# Antibody substitutions against an anti-sigma factor antagonist

Our target is an anti-sigma factor antagonist from Pseudonocardiaceae.

Target sequence: MSELDAAAVVTVGSDVVRGVPVLRVAGEIDTNVADEVRRALLPWLDGLRGPGVLDLTGVRFMASTGLSLLIEAARRRPAKLVLATAQRGVLRPLQLTGMSALLPTHPTVDLAVDAQLGAALAGMPSTA

Starting antibody Fv: VH: EVQLVQSGAEVKKPGESLKISCKGSGYTFTDYEIGWVRQMPGKGLEWMGDIFPSNSNIYYSEKFKVQVTISADKSISTAYLQWSSLKASDTAMYYCARIDPRISDGIGYWGQGTLVTVSS VL: DIVMTQTPLSLSVTPGQPASISCRSSQSVLSPNGYTDLHWYLQKPGQSPQLLIYEVSNRFEGVPDRFSGSGSGTDFTLKISRVEAEDVGVYYCMQSHQPPLTFGQGTKVEIK

Predicted complex (target, then binder):
């Protein structure tokens, strides 16, 4: 059986990295598993108090259904979601559709977390 | 089953135009880049360029940038390679190839090839 | 452009004997995602190229286990533990690290 065209398997798990919520997705995001990812992503996103990181560093391939889900998420909670990935299979669809402004992307989880910590300090100073 | 089926062999004269095709089936055509590879008689493999059919974003190798046009019609799952004015040096086998991010943008599937013969 | 250099360019092997093909890249082909963007293809006489080994050492589906790949950095090797008549053809390494995609010159393997 060809590994390239075998049925997709995905794992989804939540984490917190230096106080920033992280949702980790690994495997491939195709039509067969997009609903599973959606059922994890949207409730997690709705529960965010500040920005969160969607970790796609373990995703080598994302079909158009995965791209549609990311667009849905970005529209659902504007400015709450950043991506972590260096995978060409995720970056290229995002770049080609012009979604980079809606979904800021960093090559690693650590860099994405750094950006959120910097943005939280700069954007929402407490007033007394 | 993933298949890339190319148009048939061509015999042409210098100065003629030509458009050859590569039809993808058994997968979502717009999810993968399609590349073109030239093999001159008795020679090795040369990458010519590729296209992402979803939006027709194209990369051309510098060697081929002004010699050919790459295009796609996603409504019929077909990629094209074309020349406006063939030269004898264009005589070669031309392969289309599906680029797959799951193998680091390697090629998992090749077309059967289209032999183009250009002679005066 | 990343230049891929194969040695030898031609190899004549007694059936059942091992064969080894070297591929050297002009620069690292290690991707930021941790994969090494080096692949091996076989073009049998009169056929399209076919994928043998992807990402240095992974055999593609249907490829016999007498084929193995190894290497790191800029030096890569394809080995055939026991050459069979069906293994004749031209072997190419290829890098997918950066455009343009580039192939080695090819190594013609034949049975003597």
């Amino acid at each position: 059986m060809s590994e390239l065209d075998a049925a997709a398997v995905v794992t989804v798990g939540s984490d917190v990295v230096r106080g920033v919520p992280v949702l980790r997705v690994a495997g491939e995001i195709d039509t067969n598993v997009a609903d599973e990812v959606r059922r994890a992503l949207l409730p997690w996103l709705d529960g965010l108090r500040g920005p969160g990181v969607l970790d796609l560093t373990g995703v080598r391939f994302m079909a158009s259904t995965g791209l549609s889900l990311l667009i849905e998420a970005a529209r659902r909670r504007p400015a709450k979601l950043v991506l972590a990935t260096a995978q060409r299979g995720v970056l290229r669809p995002l770049q080609l559709t012009g979604m980079s402004a809606l979904l800021p992307t960093h090559p690693t989880v650590d860099l994405a977390v750094d950006a959120q910590l910097g943005a939280a300090l700069a954007g929402m100073p407490s007033t007394a | 089953e993933v298949q890339l089926v190319q148009s048939g062999a061509e015999v042409k004269k210098p100065g003629e135009s030509l458009k050859i095709s590569c039809k993808g089936s058994g997968y979502t055509f717009t999810d993968y880049e399609i590349g073109w590879v030239r093999q001159m008689p008795g020679k090795g493999l040369e990458w010519m360029g590729d296209i992402f059919p979803s939006n027709s974003n194209i990369y051309y190798s510098e060697k081929f940038k002004v010699q050919v046009t790459i295009s796609a019609d996603k409504s019929i799952s077909t990629a094209y390679l074309q020349w406006s004015s063939l030269k004898a040096s264009d005589t070669a086998m031309y392969y289309c190839a599906r680029i797959d991010p799951r193998i680091s943008d390697g090629i998992g599937y090749w077309g059967q090839g289209t032999l183009v013969t250009v002679s005066s | 452009d990343i230049v891929m250099t194969q040695t030898p360019l031609s190899l004549s092997v007694t059936p059942g004997q091992p064969a080894s093909i070297s591929c050297r890249s002009s620069q690292s082909v290690l991707s930021p995602n941790g994969y090494t963007d080096l692949h091996w293809y076989l073009q049998k006489p009169g056929q399209s190229p076919q994928l043998l080994i992807y990402e240095v050492s992974n055999r593609f589906e249907g490829v016999p286990d007498r084929f193995s790949g190894s290497g790191s950095g800029t030096d890569f090797t394809l080995k055939i533990s026991r050459v069979e008549a069906e293994d004749v053809g031209v072997y190419y390494c290829m890098q997918s690290h950066q455009p343009p995609l580039t192939f080695g010159q090819g190594t013609k393997v034949e049975i003597k």

Every structure here is a computer model, and every effect on binding is predicted from those models rather than measured.

## H:D105→W + L:Y35→W

We number each chain sequentially, marking the antibody's heavy and light chains H: and L: and leaving target residues unprefixed. Our first mutant puts tryptophan in place of H:D105, which forms a salt bridge with R88, and L:Y35, which rests against R60.

With both substitutions applied, predicted binding falls far below that of the starting design, which remains our reference. The model cannot place this antibody reliably. Lost charge or added bulk could be responsible, and we cannot separate the two sites.

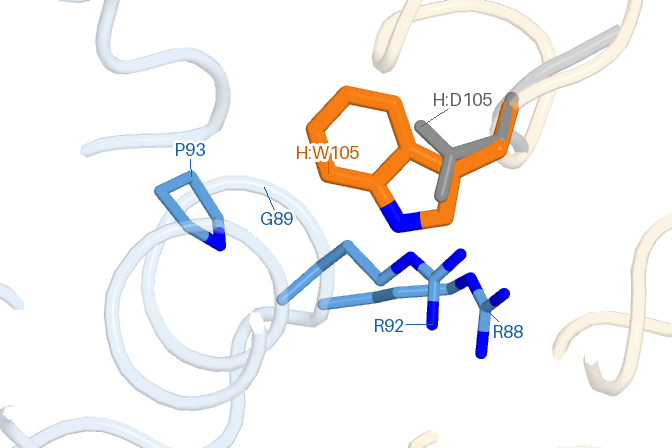
H:D105→W near R88, G89, R92 and P93, with the old binder overlaid on the new pose, the old side chain gray, the new one orange and target residues blue. Dashes in these pictures mark polar contacts in a single prediction; the discussion ignores those that don't recur across predictions.

## H:S54→L

H:S54, in CDR-H2, has no consistent partner on the target. What leucine produces here is tighter predicted binding, so this mutant becomes the reference.

The leucine just grazes S64, L67 and T97, while the backbone of H:S104 gains a hydrogen bond to R88. A longer nonpolar side chain may help cover this helical surface, though such light contact is only a partial explanation.

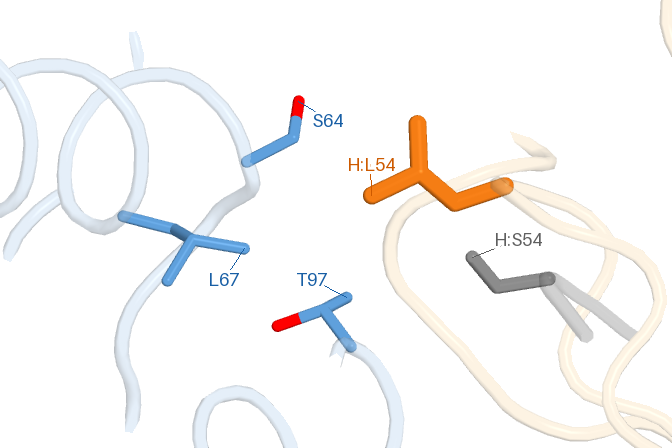
H:S54→L with target residues S64, L67 and T97.

## H:N55→F

Next door, H:N55 hydrogen-bonds to the backbone of L96. When we assess the phenylalanine mutant, its computed binding is stronger than the reference's, and we carry it forward.

The ring lies against L67, P93, L96 and T97. Nearby, H:F52 gains contact with R92, and H:E33 loses contact with L96. Covering this largely hydrophobic patch is probably worth more than the old hydrogen bond.

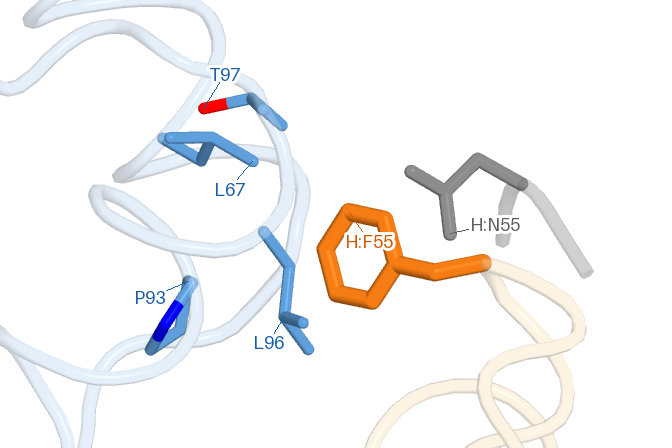
H:N55→F with target residues L67, P93, L96 and T97.

## H:D31→Y + L:S31→V

H:D31 touches A63 and hydrogen-bonds to the backbone of S64, while L:S31 hydrogen-bonds to R88. With tyrosine and valine in their places, expected binding is greatly reduced, and we keep the reference.

No dependable binding arrangement emerges. Losing the polar contacts or crowding the interface may be the cause, but we cannot blame either substitution alone.

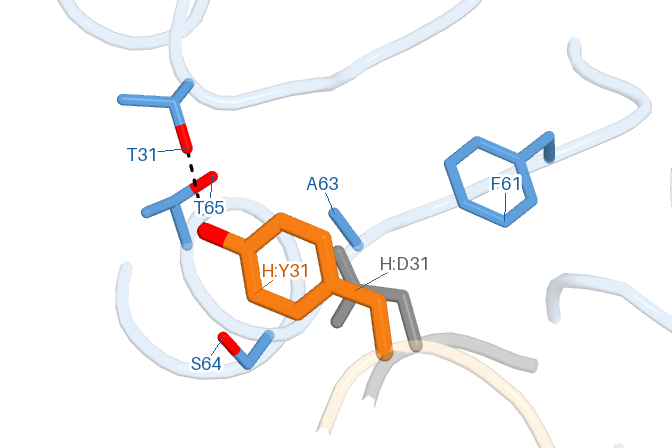
H:D31→Y with target residues T31, F61, A63, S64 and T65.

## H:R102→L

In CDR-H3, H:R102 lies against L4, E28 and F61 and forms a salt bridge with E28. It also hydrogen-bonds to the backbone of L4 and, through its own backbone, to R60. What leucine gives us is weaker predicted binding, so the arginine stays.

Leucine contacts E28, R60 and F61 and keeps the backbone bond to R60, but loses the salt bridge and the hold on L4. H:R98 and H:Y109 also let go of D5, and H:I103 of L4. The arginine seems to help secure the target's N-terminal loop.

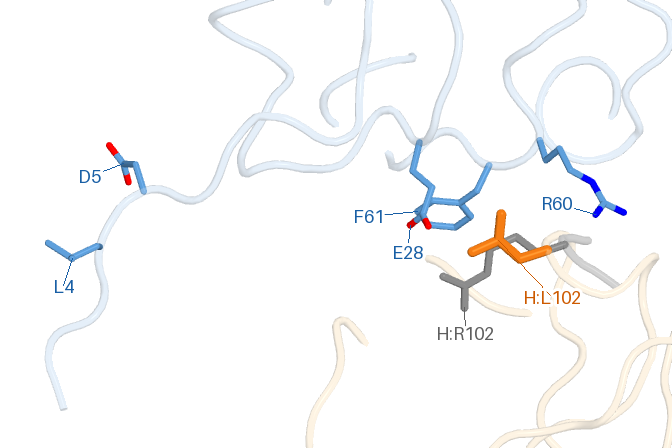
H:R102→L with target residues L4, D5, E28, R60 and F61.

## H:F52→N

Back in CDR-H2, H:F52 presses against R92 and L96. We assess the asparagine mutant and find its modelled binding weaker than that of the reference, which stands.

Asparagine still reaches L96 but not R92, and H:F55 loses P93. The ring at H:52 likely both covers the helix and supports its aromatic neighbor.

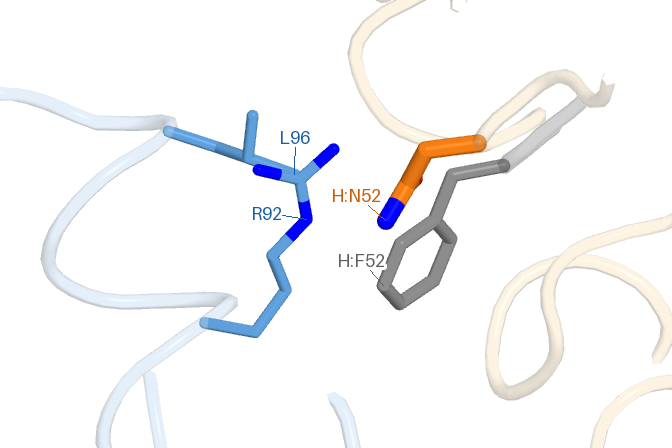
H:F52→N with target residues R92 and L96.

## H:R102→E

We return to H:R102, the partner of L4, E28, R60 and F61, and reverse its charge. With glutamate installed, binding is predicted to drop, and the reference is unchanged.

Contact with F61 and the backbone bond to R60 survive, but a negative charge now sits near E28. The same links to L4 and D5 disappear as with leucine. Repulsion may contribute, yet the shared problem appears to be the missing arginine.

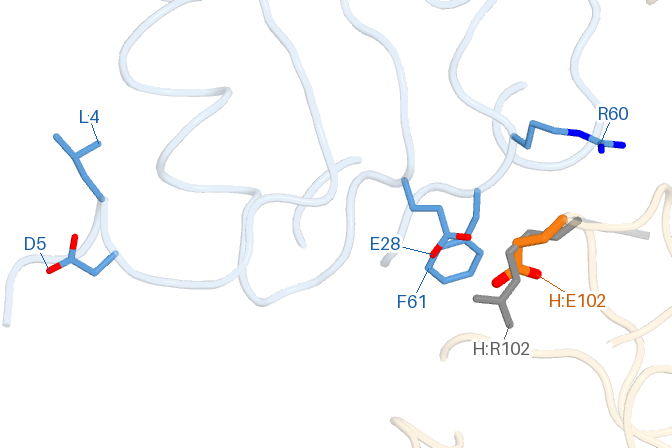
H:R102→E with target residues L4, D5, E28, R60 and F61.

## H:D31→S + H:N57→Y

H:D31 meets A63 and the backbone of S64, while H:N57 leans on L96. What serine and tyrosine produce together is weaker computed binding, so neither is kept.

The serine touches F61, the tyrosine touches R92 and L96, and H:L54 settles against S64. These contacts may not repay the lost hydrogen bond to S64, although the tyrosine could carry its own cost.

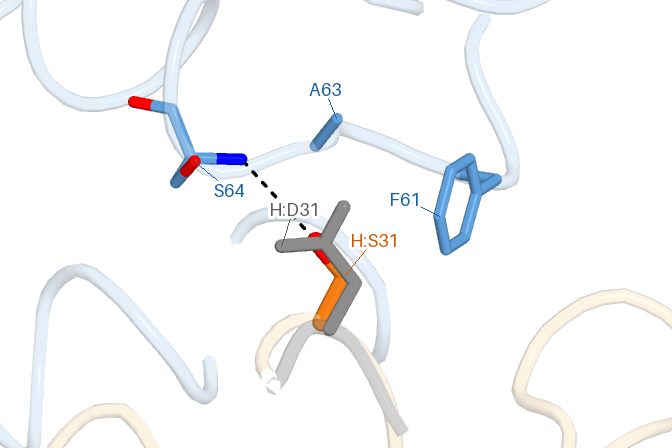
H:D31→S with target residues F61, A63 and S64.

## L:R59→A

L:R59, in CDR-L2, makes no lasting contact with the target. The alanine mutant's predicted binding is on par with that of the reference, which we retain. Alanine finds no partner either, so this side chain probably lies outside the interface.

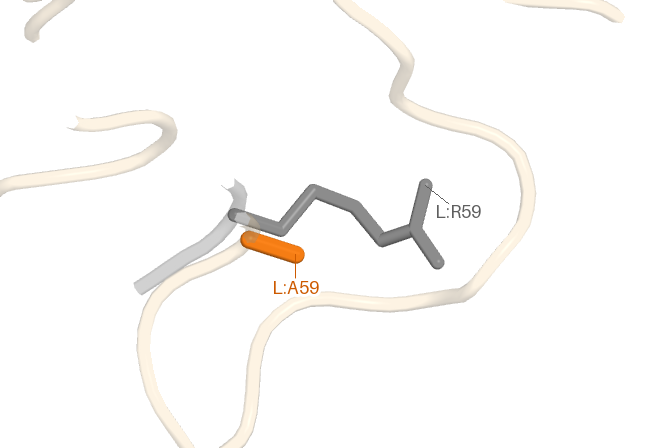
L:R59→A, with no target residue near enough to draw.

## H:D100→I

H:D100, in CDR-H3, sits against L4. With isoleucine there, modelled binding is sharply reduced, and we keep the aspartate.

Isoleucine still touches L4, but contacts shift elsewhere. H:E33 gains packing against R92, H:Y109 reaches L4, and H:R102 hydrogen-bonds to the backbone of E3. Meanwhile, H:F52 loses R92, H:F55 loses P93, and H:P101 loses G89. The local contact does not explain so large a drop; perhaps aspartate helps shape the loop.

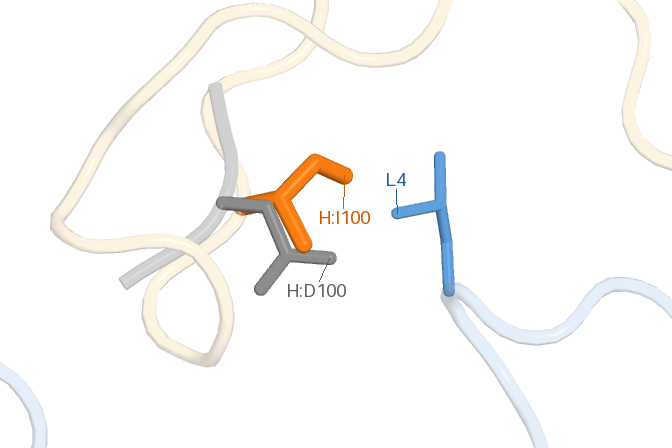
H:D100→I with target residue L4.

## L:F60→Y

L:F60 meets the target's L4 from CDR-L2. What tyrosine produces is essentially unaltered predicted binding, and the reference stays.

Tyrosine has no persistent target contact, H:R102 releases L4, and H:R98 loses its salt bridge with D5. The contacts do not explain why this costs so little, and they caution us against treating every link to the N-terminal loop as essential.

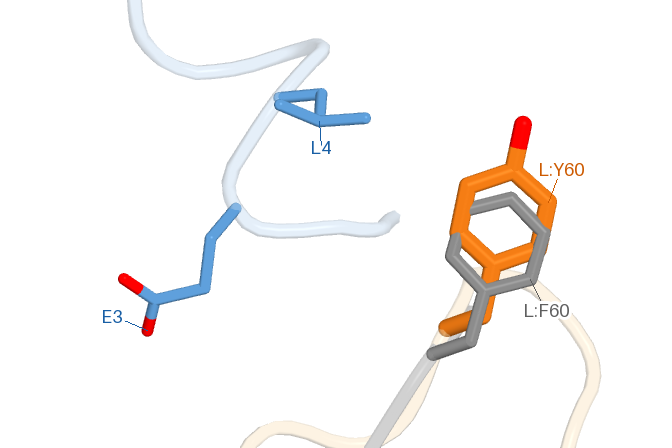
L:F60→Y with target residues E3 and L4.

## H:Y32→F + L:L101→Y

H:Y32, in CDR-H1, rests on F61, while L:L101, in CDR-L3, has no regular target contact. Assessed together, phenylalanine and tyrosine give stronger computed binding, making this mutant our reference.

H:F32 stays on F61, and L:Y101 has no consistent partner. Elsewhere, H:P101 gains packing against R88, and H:R102 against R60. CDR-H3 may be seated better, but we cannot say which substitution is responsible.

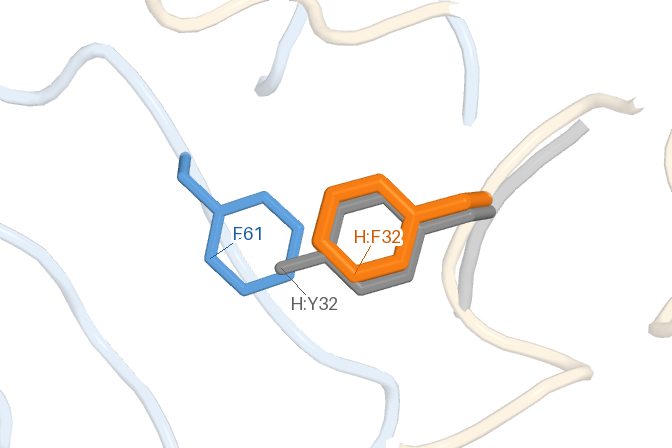
H:Y32→F with target residue F61.

## L:Y35→F

L:Y35, in CDR-L1, lies against R60. With its hydroxyl removed, binding is expected to stay about the same, and we keep the reference. Phenylalanine preserves the R60 contact, suggesting that the ring is enough.

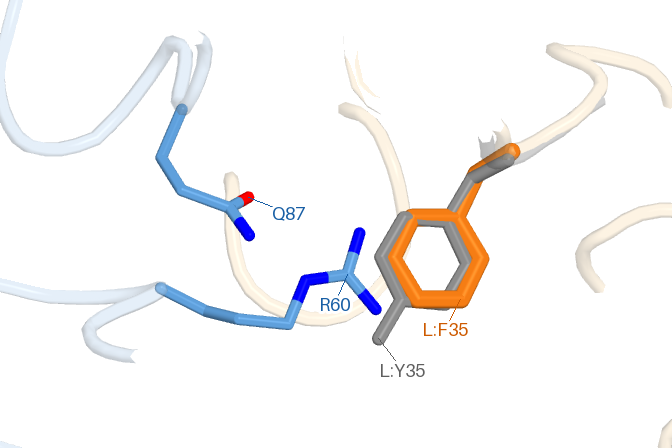
L:Y35→F with target residues R60 and Q87.

## H:D31→Y + L:S31→I

H:D31 now touches F61 and A63 and hydrogen-bonds to the backbone of S64, while L:S31 only brushes R88. What tyrosine and isoleucine produce is far weaker predicted binding, so we take neither.

Again, the antibody's placement is uncertain. Both mutants containing H:D31→Y fare badly, but both also make L:31 hydrophobic, so the cause remains unresolved.

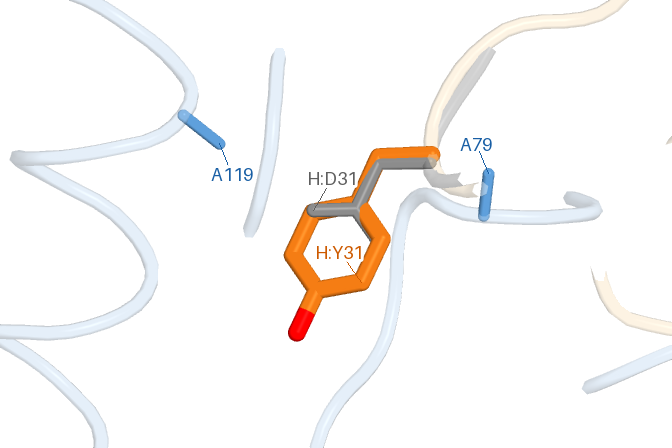
H:D31→Y with target residues A79 and A119, the old binder overlaid on the new pose.

## What this target wants from a binder

Our best design carries H:S54→L + H:N55→F + H:Y32→F + L:L101→Y. It is predicted to bind far better than the start, and its interface is modelled with confidence.

Final sequence: VH: EVQLVQSGAEVKKPGESLKISCKGSGYTFTDFEIGWVRQMPGKGLEWMGDIFPLFSNIYYSEKFKVQVTISADKSISTAYLQWSSLKASDTAMYYCARIDPRISDGIGYWGQGTLVTVSS VL: DIVMTQTPLSLSVTPGQPASISCRSSQSVLSPNGYTDLHWYLQKPGQSPQLLIYEVSNRFEGVPDRFSGSGSGTDFTLKISRVEAEDVGVYYCMQSHQPPYTFGQGTKVEIK

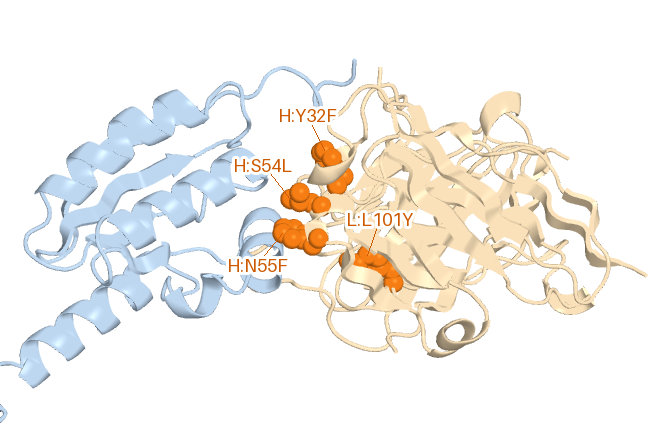
The final complex, with the target pale blue, the binder pale orange and side chains that differ from the start as orange spheres.

The predictions favor nonpolar side chains against the helical surface around L67, P93, L96 and T97: phenylalanine at H:52 and H:55, with leucine at H:54. Against the target's loops, they favor arginine at H:102, facing D5 and E28, and retain aromatic rings at H:32 on F61 and L:35 on R60. Phenylalanine at H:32 is supported only in combination with L:Y101.

Acidic residues meet the target's arginines in the final model: H:E33 pairs with R92, L:E55 with R60, and H:D105 and L:D37 with R88, though none is tested alone.

The predictions argue against removing the positive charge at H:102, trading H:F52 for a small polar residue, or putting isoleucine in place of H:D100. On the evidence of paired substitutions only, they also favor keeping H:D31, H:N57, H:D105 and L:S31, and avoiding tryptophan at L:35.